Scientist: Let's start with the target. It is the bS18-alanine N-acetyltransferase from Burkholderiales, the enzyme that acetylates the N-terminal alanine of ribosomal protein bS18.
Target sequence: MDLTLITPHYGRLGFADVDSILTIEERVYAHPWTRGNFTDSFSSGYEAFGFRGAEQDLFAYFVVMHILDELHLLNFAVDLPYQGQGYAKLLMDKLFTYAQEHASASILLEVRRSNVRAISVYEGAGFAAIGVRKGYYPAHDNQREDAIVMRRIC
The binder is an 86-residue minibinder, and this is the first incumbent.
Starting design: NDDGGDNDGLTPEERAAKRALHFLISAIMKILEKIIEALEKYIKDSGDENGELGKKLNKIIEILEKIVRELAPEATIYYRSRHNLD

Here is the predicted structure of the unmutated complex.
């Protein structure tokens, strides 16, 4: 396979894109967000952006909410066929540009302590762990898992 | 839209209650942010940034901002963030 990146089309996503987003969600997460989670997110004023290929196929996206001068990153996904090719970095650069354009002082996220891959990628992108939310995520057998709170200063 | 995002062991009724809480918390946060914006505008328009009233209002703004930041993770409590960056 040619390892040269395709040139993605970056753009805003909305209610019309929920079916495309859900198709990706189901491929990349064991416990995806539901249709209701996405429609509630858009109704609450959260914003989503993503990459499309030449055939207009959505293949990566993020969802954010604005809280004061903070930008909270709620969902970040790269579709399974596009993984391992550098698209996460490209989309994260779009996230950073978006934060600057909206005068955000920082980007924050919560991530499962056990999601060591995501934590490593975020650390490489300039995020630092700044705290722990004890028992934030449900886990097996009615147990809870901590969230690591991470922040990137813009 | 009765598909749960988390394996949380909740009944459909409990999930609906958490969904209602999401919208309530989001509305409270929007109101608080509008109050903060109004106070910031008043201080700027009055030129009182370093006066006694301006300093007191800035302290109130700091308290409100702290409350908004503490509410943020509760706004998404019935579905939580997802990250796949491969």
């Amino acid at each position: 396979m040619d390892l040269t990146l395709i040139t993605p089309h970056y753009g805003r996503l909305g209610f019309a894109d929920v079916d495309s987003i859900l198709t990706i969600e189901e491929r990349v997460y064991a416990h995806p967000w539901t249709r209701g989670n996405f429609t509630d997110s858009f109704s609450s004023g959260y914003e989503a952006f993503g990459f499309r290929g030449a055939e207009q196929d959505l293949f990566a996206y993020f969802v954010v909410m604005h809280i004061l001068d903070e930008l909270h990153l709620l969902n970040f996904a790269v579709d399974l066929p596009y993984q391992g090719q550098g698209y996460a970095k490209l989309l994260m650069d779009k996230l950073f540009t978006y934060a600057q354009e909206h005068a955000s002082a920082s980007i924050l996220l919560e991530v499962r302590r056990s999601n060591v891959r995501a934590i490593s990628v975020y650390e490489g992108a300039g995020f630092a762990a700044i705290g722990v939310r004890k028992g934030y995520y449900p886990a097996h057998d009615n147990q809870r898992e901590d969230a690591i709170v991470m922040r990137r200063i813009c | 839209n009765d598909d749960g995002g988390d394996n949380d062991g909740l009944t459909p009724e409990e999930r609906a209650a958490k969904r209602a809480l999401h919208f309530l918390i989001s509305a409270i946060m929007k109101i608080l942010e509008k109050i903060i914006e109004a106070l910031e505008k008043y201080i700027k328009d009055s030129g009182d940034e370093n006066g006694e009233l301006g300093k007191k209002l800035n302290k109130i703004i700091e308290i409100l901002e702290k409350i908004v930041r503490e509410l943020a993770p509760e706004a998404t409590i019935y579905y939580r963030s997802r990250h796949n960056l491969d």
How does it sit?

Colleague: Two helices lie against the target, and a short strand near the binder's C-terminus lines up beside a target strand. In that strand, the backbone of the binder's Arg82 pairs with the target's Leu74 and Phe76, and Asn84 pairs with Phe76 and Val78. His83 sits among the target's Leu109, Val111 and Tyr122. On the helices, Arg19 forms a salt bridge with the target's Asp40, and Arg69 does the same with Asp69 and Glu70. All of this, structures and outcomes alike, is computed: when we speak of tighter or looser binding, we mean a model's forecast, not a measurement.

Scientist: First, a double swap in the N-terminal loop: Asp3 to Gly with Gly4 to Asn. Does this variant hold on to the target more tightly?

Colleague: Seemingly yes; the predicted gain is plain, and both swaps carry forward. Neither original residue has a steady contact. In the variant, Gly3 comes near the target's Thr34, and Asn4 near Pro32 and Thr34, all lightly. Asparagine offers a polar side chain where glycine has none, which may help, but the pair can't be separated here.

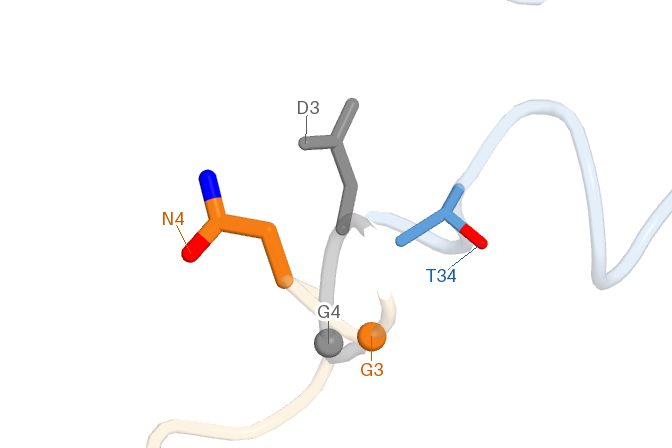
Asp3 to Gly and Gly4 to Asn, with the old side chains in gray, the new ones in orange and the target's Thr34 in blue. Each close-up shows one of several predicted models, with close polar atoms joined by dashes; the text follows the consensus of the predictions, so the two can differ.

Scientist: Now the strand. What's the binding outcome of Arg82 to Ile?

Colleague: A large predicted reduction, so the incumbent stays. Arg82's side chain hydrogen-bonds to the backbone of the target's His31 and packs on Tyr29 and Trp33, while its backbone pairs with Leu74 and Phe76. Ile82 keeps none of that and only packs on Asn75. The likely cost is the lost strand pairing, along with a polar side chain that isoleucine can't replace.

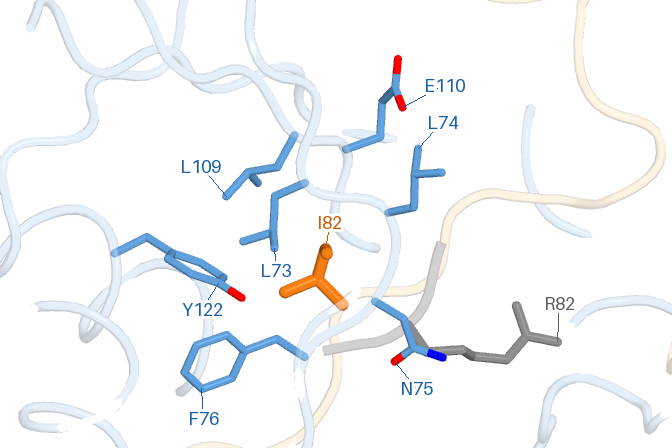
Arg82 to Ile, shown with target residues including Leu74, Asn75, Phe76 and Tyr122.

Scientist: Could Asp86 to His, near the C-terminus, give the binder a tighter hold on the target?

Colleague: No, a looser hold is predicted, by a plain margin, and the swap is dropped. Asp86 forms a salt bridge with the target's Arg117. His86 still packs on Arg117 and Gln83, and the backbone bond to Gly84 survives, but the salt bridge is gone. Losing a negative charge beside an arginine probably explains much of it.

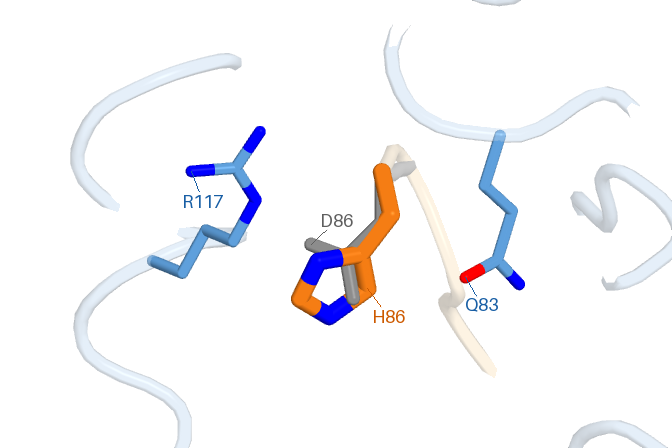
Asp86 to His, beside the target's Gln83 and Arg117.

Scientist: Thr76 sits in the loop after the second helix. Does the Thr76 to Tyr variant hold on more tightly?

Colleague: Seemingly not; its predicted grip loosens plainly, and the incumbent stays. That is surprising on contacts alone. Thr76 only packs on the target's Leu74, while Tyr76 also reaches Met65, His72 and Glu110 and hydrogen-bonds to the last two. Elsewhere, the binder's Lys30 loses its bond to the backbone of Ser44. Perhaps the bulky ring disturbs its surroundings, but the contacts don't settle it.

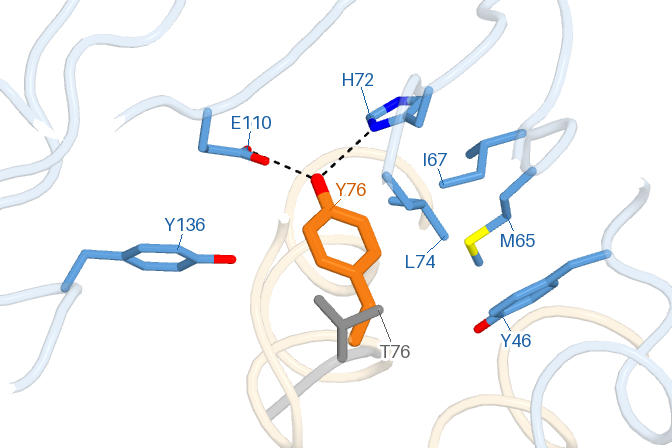
Thr76 to Tyr, with target residues including Met65, His72, Leu74 and Glu110.

Scientist: What's the binding outcome of Tyr79 to Leu?

Colleague: A reduction, and a large one by prediction; Tyr79 stays. It packs on the target's Trp33 and Asn37 and hydrogen-bonds to Ser41. Leu79 still packs there, and touches Tyr46 too, but the bond to Ser41 disappears. Leucine has neither an aromatic ring nor a polar group, so it is probably a poor stand-in.

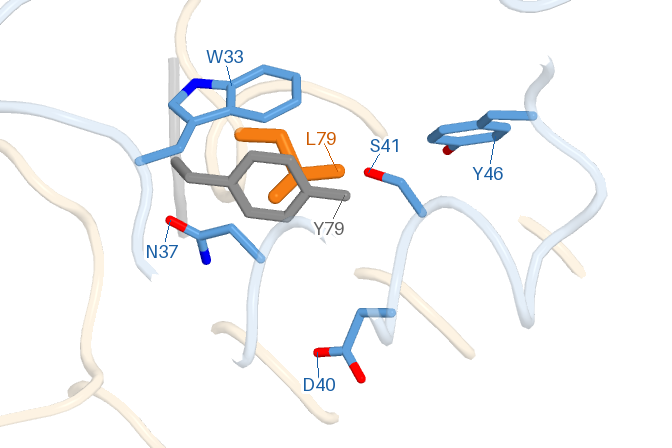
Tyr79 to Leu, near the target's Trp33, Asn37, Ser41 and Tyr46.

Scientist: Back to the strand. Could Arg82 to Pro give a tighter hold?

Colleague: No, the model expects a much looser hold, and Arg82 stays. The prediction never settles on a placement for this variant, so there are no new contacts to read. Proline has no backbone N-H to offer a hydrogen bond, which likely suits a pairing strand badly.

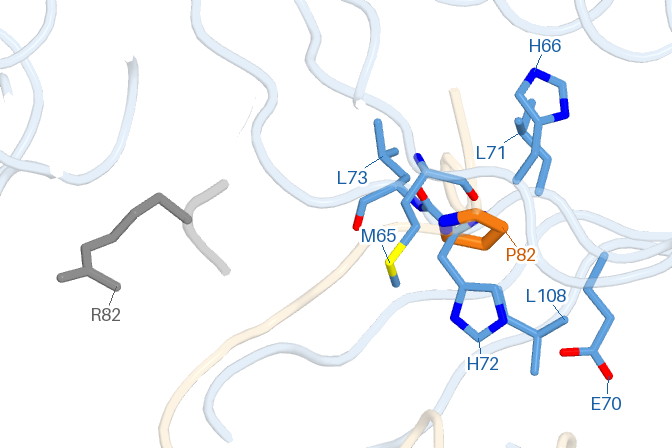
Arg82 to Pro, with the variant laid onto the earlier design's pose near target residues including His72 and Leu73.

Scientist: Next, a double swap: Ala72 to Tyr on the second helix and His83 to Phe in the strand. Does that variant hold on more tightly?

Colleague: Seemingly not; its grip is predicted to loosen greatly, and neither swap is kept. Ala72 packs on the target's Ile67. His83 hydrogen-bonds through its side chain to Tyr122 and the backbone of Glu110. Again the model finds no dependable placement. Phenylalanine can't make those side-chain bonds and tyrosine is far larger than alanine, so either swap could be at fault.

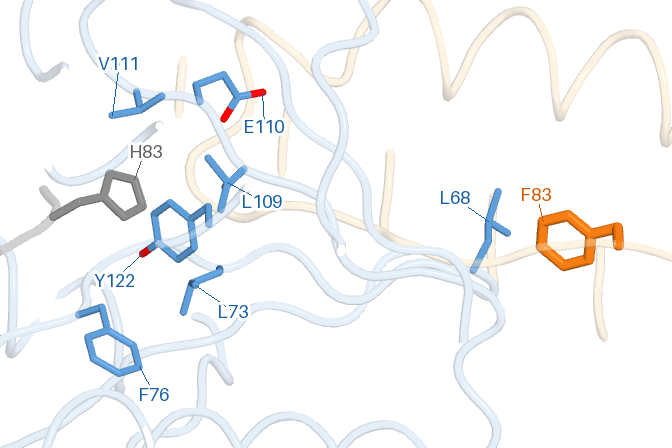
His83 to Phe, with the variant laid onto the earlier design's pose near target residues including Leu109, Glu110, Val111 and Tyr122.

Scientist: What's the binding outcome of Arg19 to Glu, on the first helix?

Colleague: A plain reduction, as predicted, so Arg19 remains. Its salt bridge with the target's Asp40 becomes two negative charges close together, and the binder's Tyr78 also loses its hydrogen bond to Asp40. Charge repulsion is the natural reading.

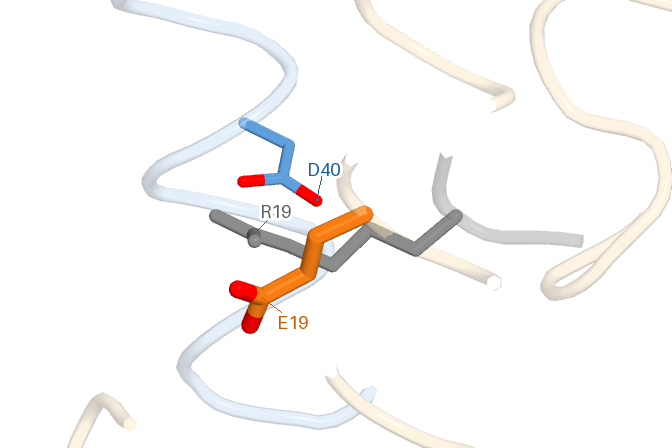
Arg19 to Glu, facing the target's Asp40.

Scientist: Could Ala72 to Thr, together with Arg82 to Leu, tighten the hold?

Colleague: No, a far looser hold is predicted, and both swaps are dropped. Thr72 only grazes the target's Met65, Ile67 and His72. Leu82 packs on Phe76 and Tyr122 and gains a backbone bond to Asn115, yet the strand pairing with Leu74 and Phe76 is lost. That loss recalls the isoleucine variant, though here the threonine may share the blame.

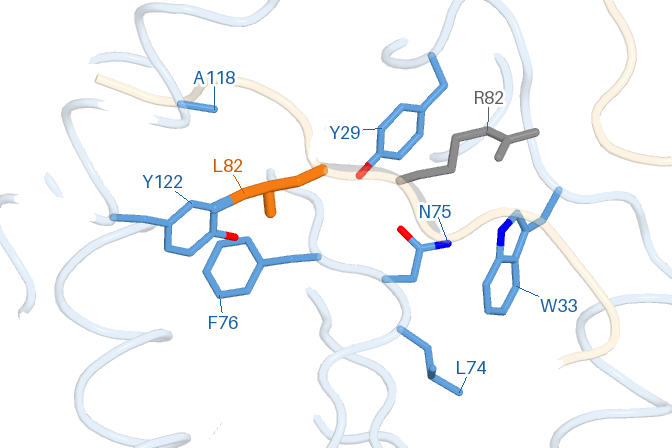
Arg82 to Leu, with target residues including Tyr29, Trp33, Leu74, Phe76 and Tyr122.

Scientist: What if Asn4 goes back to Gly, alongside Ser26 to Ala on the first helix? Does this variant hold on more tightly?

Colleague: Seemingly not; the predicted grip loosens greatly, and the incumbent keeps Asn4 and Ser26. Both residues make only light contacts, Asn4 with the target's Pro32 and Thr34, Ser26 with Ser44 and Tyr46. The variant has no trustworthy placement, and such slight contacts don't explain so large a drop. Both swaps remove a polar side chain, but neither can be singled out.

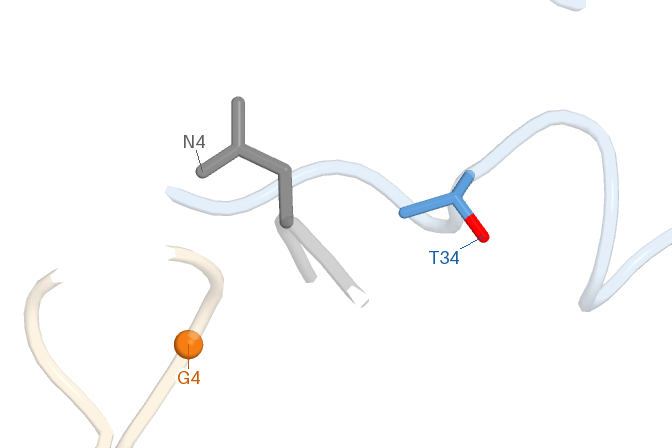
Asn4 to Gly, with the variant laid onto the earlier design's pose near the target's Thr34.

Scientist: What's the binding outcome of Pro73 to Met with Ser81 to Ala?

Colleague: No meaningful shift is predicted, so the incumbent stays. Ala81 keeps its packing on the target's Leu74 and its backbone bond to Tyr137, but loses the side-chain bonds to Tyr137 and the backbone of Glu110. Met73 still packs on Arg133, and its backbone bonds there instead of to Tyr136. The serine's side-chain bonds may matter little, unless the methionine makes up for them.

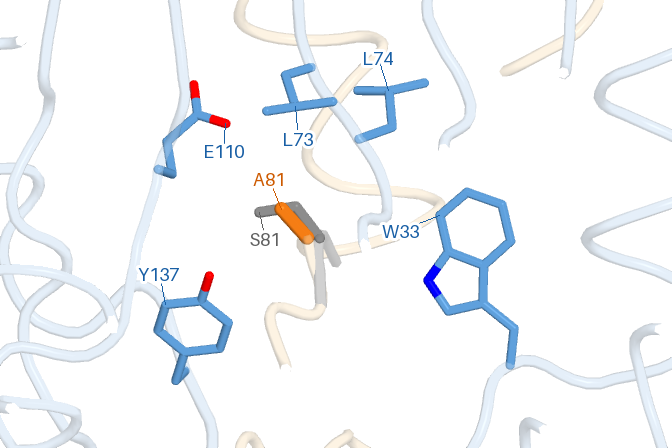
Ser81 to Ala, with target residues including Leu74, Glu110 and Tyr137.

Scientist: Could Glu65 to Lys, on the second helix, give a tighter hold?

Colleague: Yes, a plainly tighter hold is predicted, and Lys65 joins the incumbent. The direct contact hardly changes: both residues pack on the target's Leu68. Nearby, Pro73 now packs on Tyr136, and Asn84 on Val28. A positive charge may simply suit this area better, since the target's Asp69 and Glu70 are close, though no new salt bridge appears.

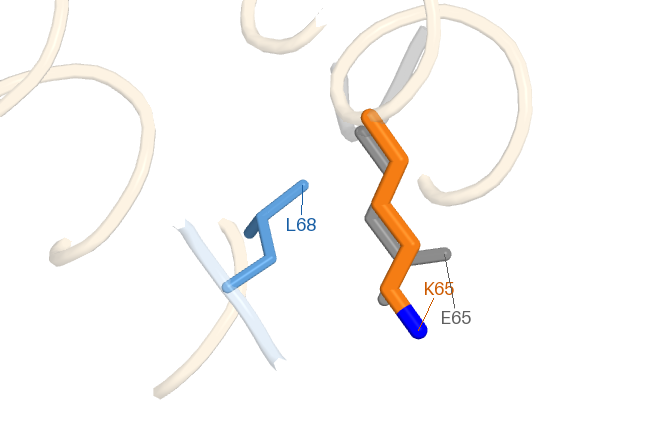
Glu65 to Lys, over the target's Leu68.

Scientist: With Lys65 in place, does a variant with Arg19 to Lys and Phe23 to Thr hold on more tightly?

Colleague: Seemingly not; the predicted grip loosens greatly, and both original residues stay. Lys19 keeps the salt bridge with the target's Asp40. Phe23 packs on that same Asp40, whereas Thr23 has no steady contact. Suspicion therefore falls on losing the large aromatic side chain, but the swaps aren't tested apart.

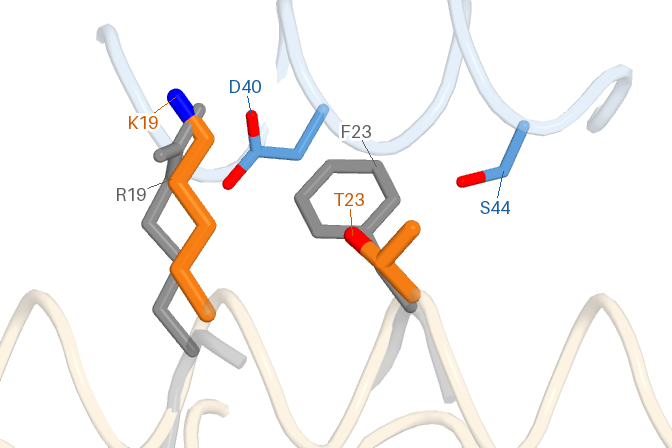
Arg19 to Lys and Phe23 to Thr, near the target's Asp40 and Ser44.

Scientist: Ala72 has only been swapped in company so far. What's the binding outcome of Ala72 to Ile alone?

Colleague: A plain reduction in the predictions, so Ala72 stays. Ile72 packs on the target's Ile67 and adds His72, but Pro73 loses its contacts with Tyr136 and Tyr79 its bond to Ser41. The bigger side chain probably shifts the binder slightly, costing more than it brings.

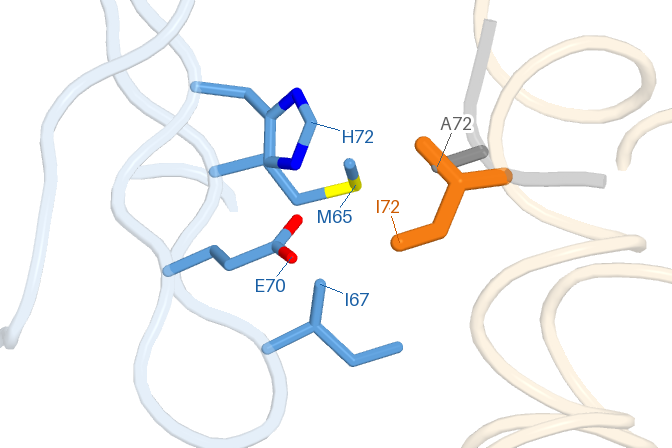
Ala72 to Ile, with the target's Met65, Ile67, Glu70 and His72.

Scientist: Could Tyr79 to His do better than the leucine did, and tighten the hold?

Colleague: No, a plainly looser hold is predicted, and Tyr79 stays. His79 still packs on the target's Trp33 and Asn37 and still bonds to Ser41. The only listed loss is Lys30's bond to the backbone of Ser44, so the contacts explain little. Histidine's smaller ring may fill the space less well.

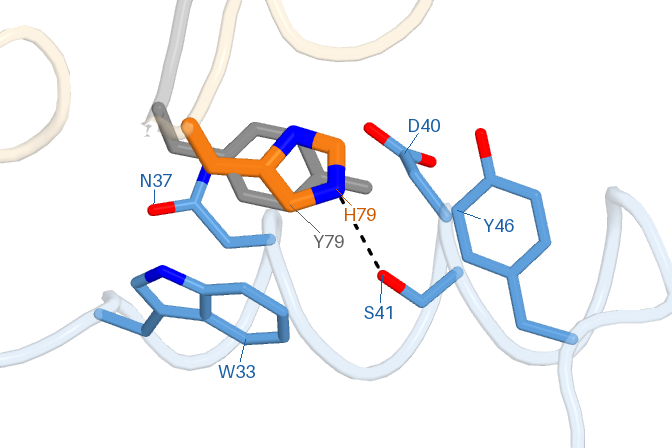
Tyr79 to His, near the target's Trp33, Asn37, Ser41 and Tyr46.

Scientist: Does an Arg82 to Glu variant hold on more tightly?

Colleague: Seemingly not; its grip is predicted to loosen greatly, and Arg82 stays. Glu82 does form a salt bridge with the target's Arg112, and it packs on Tyr29 and His31. But the backbone pairing with Leu74 and Phe76 is gone again, and the new salt bridge apparently doesn't repay it.

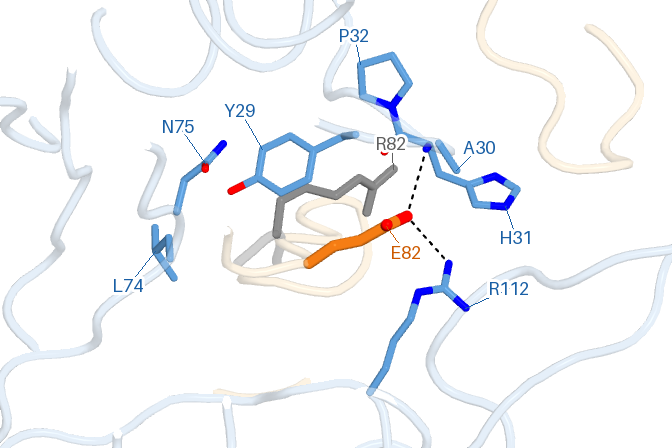
Arg82 to Glu, with target residues including Tyr29, His31, Leu74 and Arg112.

Scientist: What about keeping the charge there? What's the binding outcome of Arg82 to Lys with Arg80 to Tyr?

Colleague: A plain predicted reduction, so both arginines stay. Lys82 retains the strand pairing, the packing on the target's Tyr29 and Trp33, and the side-chain bond to the backbone of His31; only the backbone bond to Tyr29 goes. Tyr80 gives up its predecessor's bond to the backbone of Tyr136 but bonds to Arg144. Those modest changes don't show which swap costs more.

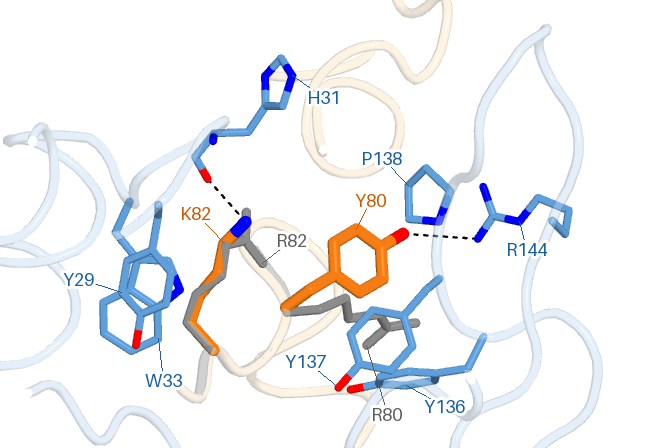
Arg82 to Lys and Arg80 to Tyr, with target residues including Tyr29, Trp33, Tyr136 and Arg144.

Scientist: Could Glu33 to Gln, with Leu85 to Pro, give a tighter hold?

Colleague: No, a far looser hold is predicted, and neither swap is kept. Gln33 keeps its bond to the backbone of the target's Leu68, and Pro85 still packs on Phe76, Ala118, Val121 and Tyr122. The direct contacts therefore don't explain the drop. Proline's restricted backbone is a possible cause, but the glutamine swap comes with it.

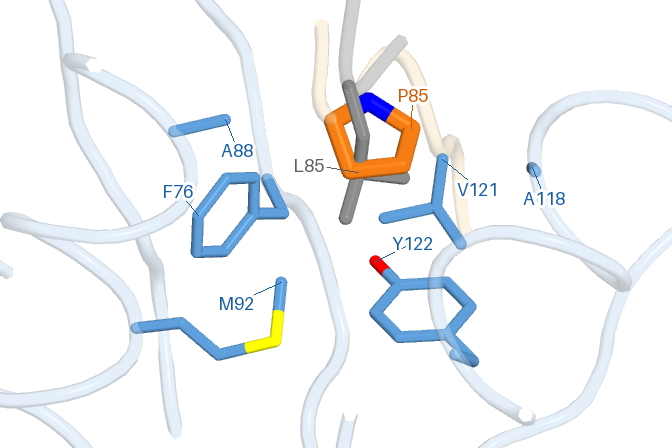
Leu85 to Pro, with target residues including Phe76, Ala118, Val121 and Tyr122.

Scientist: So which design ends up best?

Colleague: The incumbent with Gly3, Asn4 and Lys65, predicted to bind far better than the starting design. In its final modelled pose, Asn4 packs on the target's Ala139 and hydrogen-bonds to its backbone.
Final design: NDGNGDNDGLTPEERAAKRALHFLISAIMKILEKIIEALEKYIKDSGDENGELGKKLNKIIEILKKIVRELAPEATIYYRSRHNLD

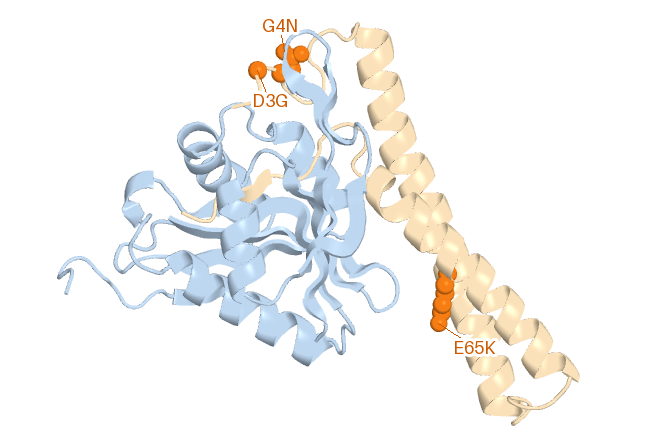
The whole final complex, with the target in pale blue, the binder in pale orange and the side chains that differ from the start as orange spheres.

Scientist: What does this target want from a binder, then?

Colleague: The predictions favor protecting the strand first. At position 82, they favor arginine: isoleucine, proline and glutamate all fare far worse alone, and leucine does so in company. Lysine keeps the pairing but still loses ground alongside the Arg80 swap. Position 83 seems to want a side chain that can hydrogen-bond, though phenylalanine is only tried with another swap.

Around the strand, position 79 favors tyrosine over leucine or histidine, and position 86 favors a negative charge facing the target's Arg117. On the helices, position 19 wants a positive charge opposite Asp40, position 65 prefers lysine to glutamate near the acidic patch, and position 72 favors small alanine. Phe23 looks worth keeping, with less certainty, and so does Asn4.

What to avoid is a negative charge facing Asp40, proline in the pairing strand, and extra bulk at positions 72 and 76. More contacts don't guarantee a better prediction: Tyr76 and Ile72 both add some, and both lose ground.